Interviewer: The target is an archaeal TusA family sulfurtransferase: MSEVEIPKVGRITVDTVVDCSGMVCPRPQLEVKKAAIHLKPGEVAEVILTNPASVETVPKILQKTGCTLLGYIKEQGTFKLYFRKESITIR

The starting nanobody, numbered sequentially, is: QVQLQESGGGLVQAGGSLRLSCTTSGFDSSGYTISWFRQAPGEEREFVGAINSFNDRTYYADSVKGRFTISRDNAKNTFYLQMNSLKTEDTAVYYCAAGDFAGFKERFYKYWGQGTQVTVSS

This is the structural model for those sequences.
Amino acid sequence: MSEVEIPKVGRITVDTVVDCSGMVCPRPQLEVKKAAIHLKPGEVAEVILTNPASVETVPKILQKTGCTLLGYIKEQGTFKLYFRKESITIR
Amino acid sequence: QVQLQESGGGLVQAGGSLRLSCTTSGFDSSGYTISWFRQAPGEEREFVGAINSFNDRTYYADSVKGRFTISRDNAKNTFYLQMNSLKTEDTAVYYCAAGDFAGFKERFYKYWGQGTQVTVSS
Repeated sequence: MSEVEIPKVGRITVDTVVDCSGMVCPRPQLEVKKAAIHLKPGEVAEVILTNPASVETVPKILQKTGCTLLGYIKEQGTFKLYFRKESITIR
Repeated sequence: QVQLQESGGGLVQAGGSLRLSCTTSGFDSSGYTISWFRQAPGEEREFVGAINSFNDRTYYADSVKGRFTISRDNAKNTFYLQMNSLKTEDTAVYYCAAGDFAGFKERFYKYWGQGTQVTVSS
């Protein structure tokens, strides 16, 4: 498993990487949805994005799939977003 | 039908090098992540590394970083695992696998090869 340190959030373990570098809409959204389907509750994905429009839309897509944004790292031209799959809420 | 076949395993002395091959057929590998896993006797399959065929970006387990390198040969639809500075703890059956993205657990991968034995002697 891969560990990553996110400033002000701490160390987290990453279970999968969804690499969307160089992709433009709608490709990153499709890739992220595929990953979210494969995640089990508690698992974490690292999403790599280089398209500014995707940085705004991908978190919204992941929230609709039951994932929580844990944090992000901004590097030159690259954003790494970290999402965790949540348990389905039962009423 | 999707098939993956590993080759190149064998016996090697500690500190030595070995190159494994994974030949793919029955699908366009450019849309997949190809990974290597290994399994020592009595243990679960452990992630070794992966290559994203979309952009050739690679990922490695901490235990093999700097010693192992994954590459591909576009002309032969073949992926390689170059293993350098081998240690006895690298002894395992090595598998290649194909999936949609780089997952660090075996369940993220849909297609698997049959494995090739690597034995590192002291």

Designer: The structures and binding effects here are model predictions, so experiments might show something different.

Interviewer: Is the interaction likely to be reinforced by F108Y, in the binder's CDR3?

Designer: No, likely undermined. Phenylalanine rests against target D15, T16, H38 and L39. Tyrosine gains a hydrogen bond to target E43 but leaves D15 and L39, apparently a poor exchange.

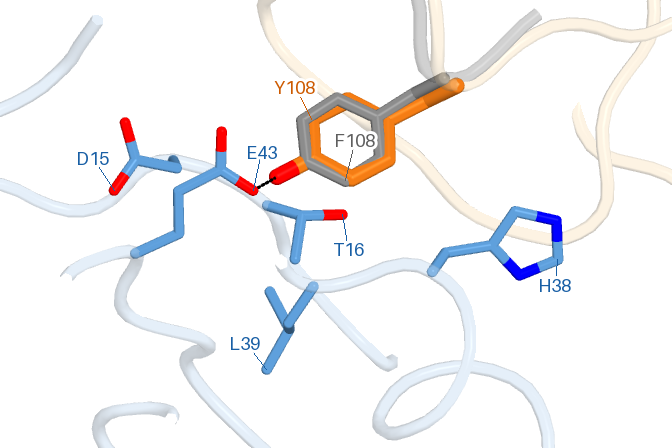
F108Y, with the old side chain gray, the new one orange, and target D15, T16, H38, L39 and E43 blue. These views use one predicted model apiece and draw its polar contacts as dashes; the text follows the consensus of the predictions, so the two can differ.

Interviewer: Is the CDR3 variant F104Y a stronger binder?

Designer: No, it's predicted to bind about as well. Either ring contacts target M1, S2 and V14 through V17, with the same backbone hydrogen bond to D15. The reference, our best design so far, stays unchanged.

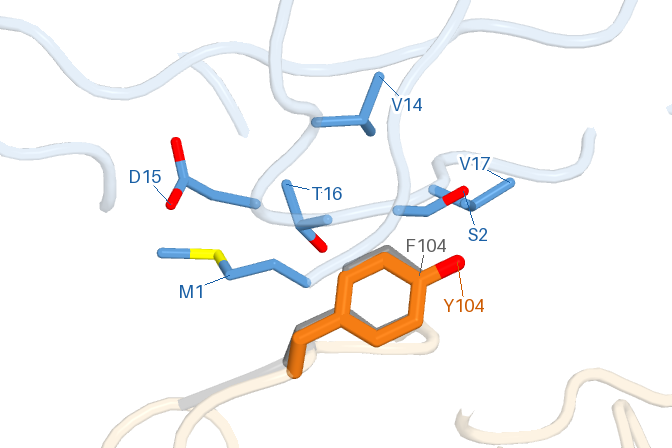
F104Y beside target M1, S2 and V14 through V17.

Interviewer: What happens to binding when CDR2 carries S53W?

Designer: It probably improves. Serine has no lasting contact, whereas tryptophan reaches target M23 and R27, and binder F54 picks up target G22. The broad ring plausibly suits the long methionine and arginine side chains. S53W joins the reference.

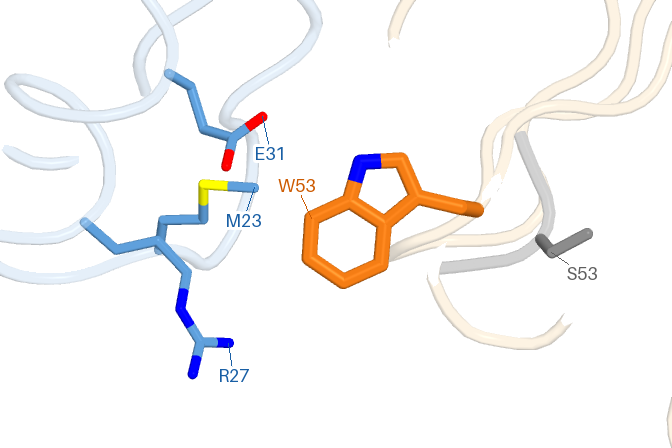
S53W with target M23, R27 and E31.

Interviewer: Suppose R57Q were introduced into CDR2. What would happen to binding?

Designer: It would probably weaken. Arginine forms a salt bridge with target D19 and a hydrogen bond to S21. Glutamine, shorter and neutral, only grazes D19, suggesting that charge and reach matter here.

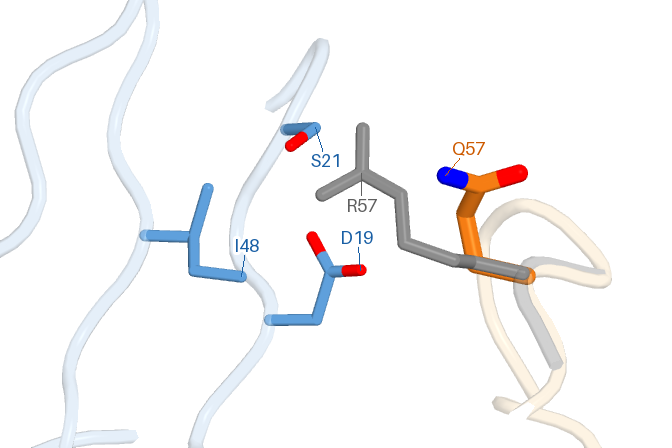
R57Q with target D19, S21 and I48.

Interviewer: Is F108H, in CDR3, likely to reinforce the interaction?

Designer: No, it likely undermines it severely. Histidine hydrogen-bonds to target E43 but gives up phenylalanine's packing against D15, T16 and L39. Nearby, binder A102 loses its bond to target T16. As with tyrosine, a polar contact seems unable to replace a snug nonpolar ring.

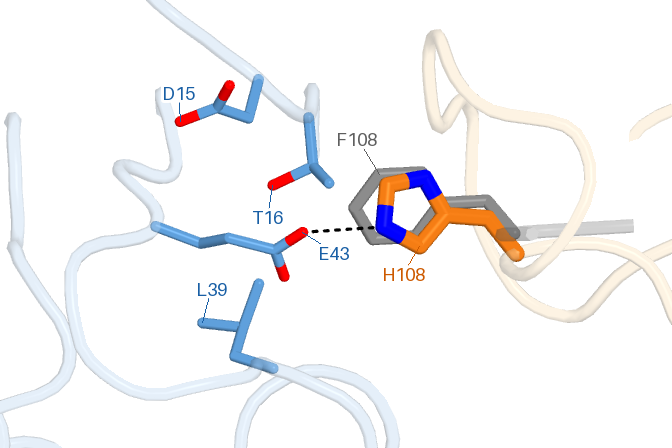
F108H with target D15, T16, L39 and E43.

Interviewer: Does Y59P, in CDR2, make a stronger binder?

Designer: No, a weaker one is predicted. Tyrosine lies against target V17 and hydrogen-bonds to D19, serving a nonpolar and a charged neighbor at once. Proline maintains neither contact.

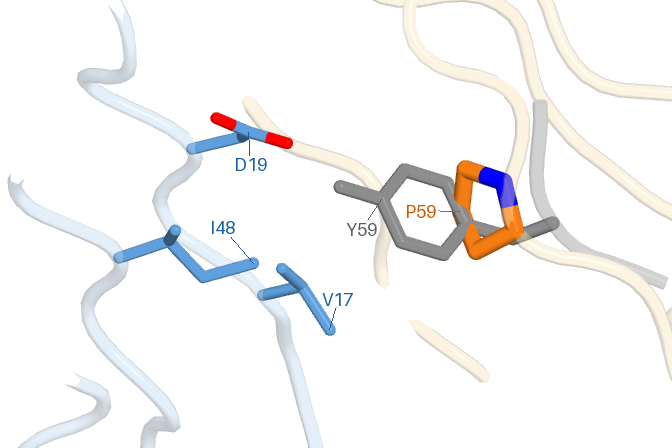
Y59P with target V17, D19 and I48.

Interviewer: What happens to binding with G103P in CDR3?

Designer: It probably deteriorates sharply. Glycine only brushes target D15 and T16, and the proline variant cannot be placed reliably, so contacts offer no explanation. Proline's rigid ring may distort the loop where binder residues 102 and 104 bond to the target's backbone.

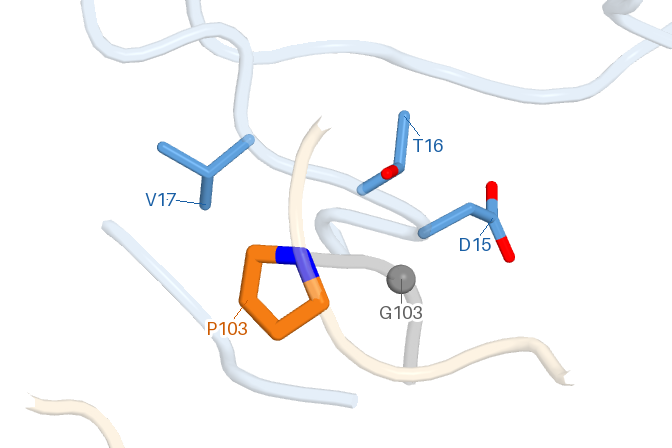
G103P with target D15, T16 and V17.

Interviewer: Suppose CDR3 carried F108R. How would binding respond?

Designer: It would probably weaken greatly. Phenylalanine sits against target D15, T16 and L39, while arginine yields no trustworthy bound arrangement. Despite the acidic target residues nearby, this position appears to prefer a nonpolar ring.

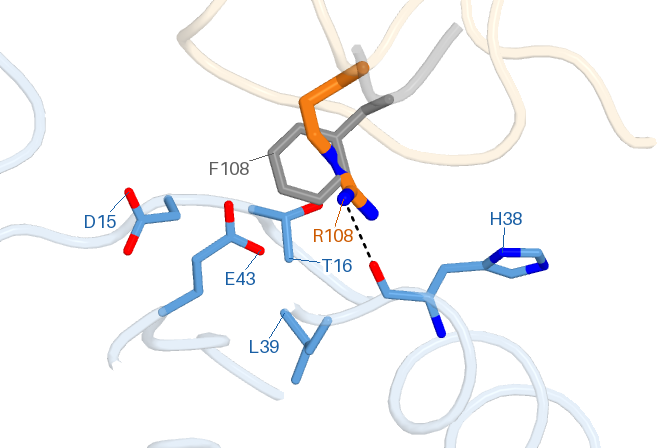
F108R with target D15, T16, H38, L39 and E43.

Interviewer: Is the interaction likely to be reinforced by A102V, in CDR3?

Designer: Yes, likely reinforced. Valine keeps alanine's backbone hydrogen bonds to target T16 and V17 and adds packing against V17. That extra nonpolar contact plausibly explains the gain. The reference now carries S53W and A102V.

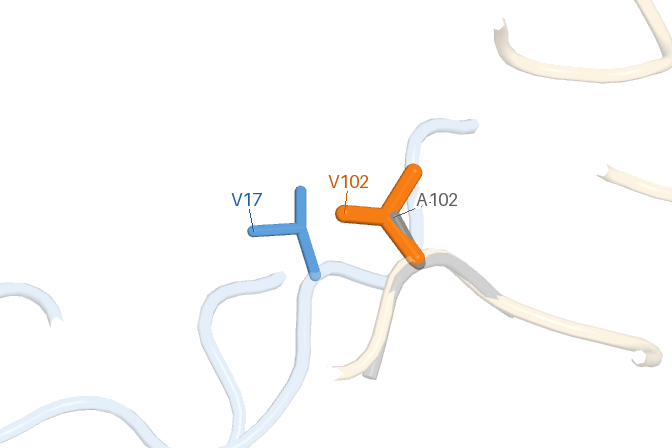
A102V beside target V17.

Interviewer: Is the CDR3 variant F101L a stronger binder?

Designer: No, it's predicted to be weaker. Phenylalanine spans target V18, on a strand, and K34 and A35, on a helix. Leucine meets only the helix, at A35 and H38. Binder W53 and F54 also lose touch with target M23 and G22, respectively.

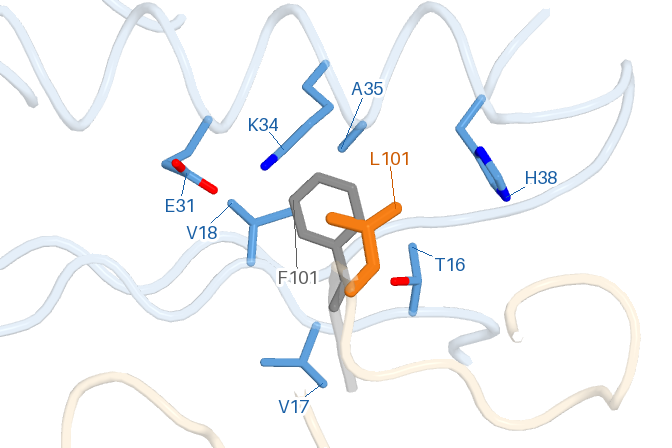
F101L with target V18, K34, A35 and H38.

Interviewer: What happens to binding when CDR3 carries R107N?

Designer: It probably stays level. Both residues hydrogen-bond with target H38 and lean on K40. The salt bridge to target E43 becomes a hydrogen bond, but a positive charge beside K40 disappears, so the effects may cancel. The reference keeps arginine.

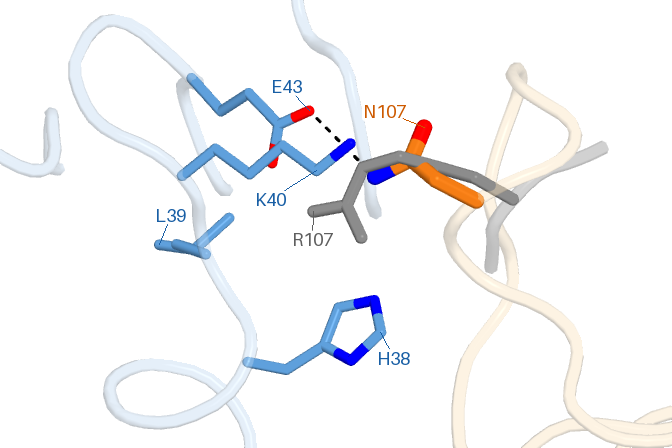
R107N with target H38, L39, K40 and E43.

Interviewer: Suppose F101I were introduced into CDR3. What would binding do?

Designer: It would probably weaken. Isoleucine retains target K34 and A35 and adds H38, but loses V18. As with leucine, the binder's CDR2 contacts also thin out. Being hydrophobic does not seem sufficient here.

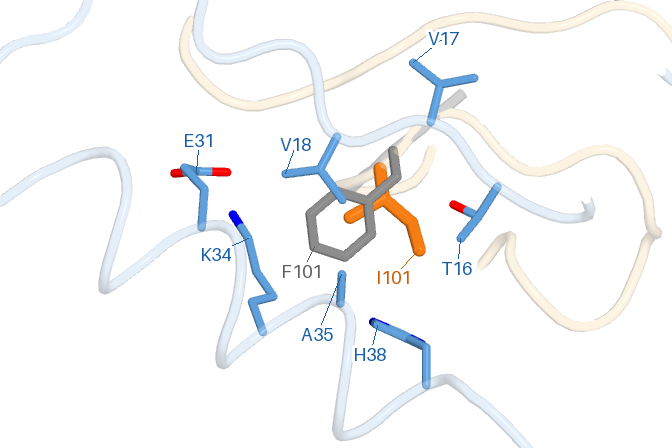
F101I with target V18, K34, A35 and H38.

Interviewer: Is D100S, in CDR3, likely to reinforce the interaction?

Designer: No, it likely leaves it as is. Aspartate touches target K34 without a salt bridge, and serine has no persistent partner, so that contact seems to contribute little. The reference keeps aspartate.

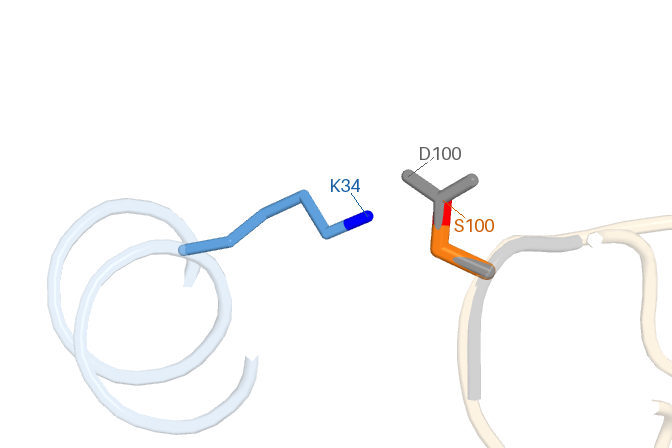
D100S beside target K34.

Interviewer: On the current reference, is the F104Y variant a stronger binder?

Designer: Yes, it's predicted to be stronger. Tyrosine keeps the backbone bond to target D15 and the packing on M1, S2, V14, D15 and V17, though not T16. Binder N52 also settles against target D19. These contacts don't clearly explain why an edit that was neutral in an earlier round now helps. F104Y joins the reference.

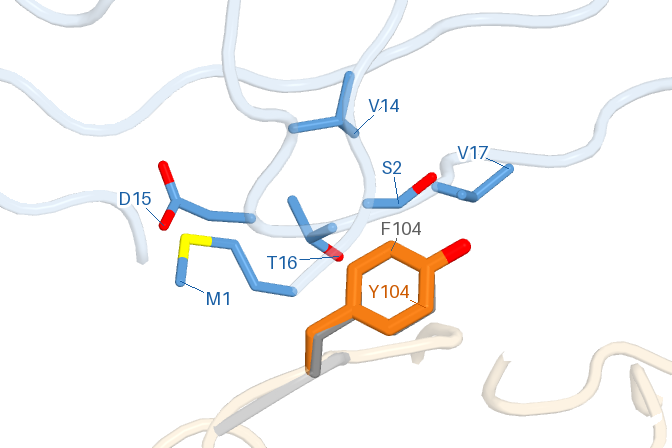
F104Y with target M1, S2 and V14 through V17.

Interviewer: What happens to binding with F54Y in CDR2?

Designer: It probably stays level. Both rings cover target G22 and M23, and the added hydroxyl finds no hydrogen-bond partner on the target. Phenylalanine stays.

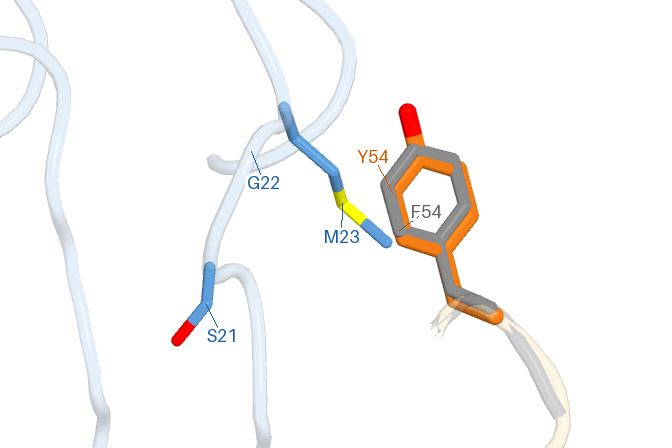
F54Y with target S21, G22 and M23.

Interviewer: Suppose F101L were introduced into this reference. What would happen?

Designer: Binding would probably weaken. Leucine holds target A35 but loses V18 and K34, and binder D100 also leaves K34. The CDR2 contacts survive in this round, so the loss shared by every replacement at 101 is target V18. That suggests phenylalanine's reach to the strand matters.

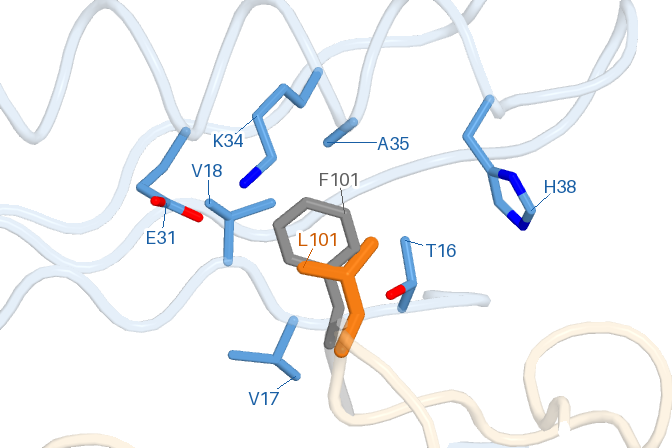
F101L with target V18, K34, A35 and H38.

Interviewer: Which design comes out best overall?

Designer: The one with S53W, A102V and F104Y, predicted to bind far better than the start, with a confidently modelled interface: QVQLQESGGGLVQAGGSLRLSCTTSGFDSSGYTISWFRQAPGEEREFVGAINWFNDRTYYADSVKGRFTISRDNAKNTFYLQMNSLKTEDTAVYYCAAGDFVGYKERFYKYWGQGTQVTVSS

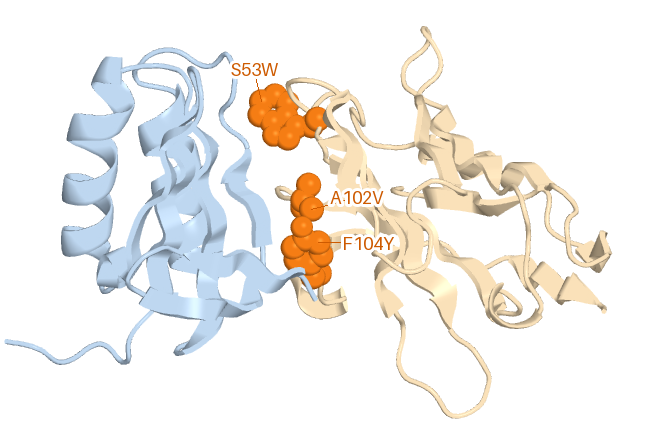
The final complex, with the target pale blue, the binder pale orange, and the S53W, A102V and F104Y side chains as orange spheres.

Interviewer: What does this target want from a binder?

Designer: The predictions favor a CDR3 whose backbone bonds to target D15 through V17, surrounded by well-fitted side chains. On the binder, that means phenylalanine at 101 bridging strand and helix, valine at 102, glycine at 103 and phenylalanine at 108. Tyrosine is favored at 104 once W53 and V102 are present. Binder K105 forms salt bridges with target D15 and E43, though no edit tests it.

In CDR2, they favor tryptophan at 53 against target M23 and R27, and arginine at 57 and tyrosine at 59 around target D19. The binder tolerates tyrosine at 54, serine at 100 and asparagine at 107.

They disfavor proline at 59 or 103, glutamine at 57, smaller aliphatic side chains at 101, and more polar or charged ones at 108, even when a new hydrogen bond forms.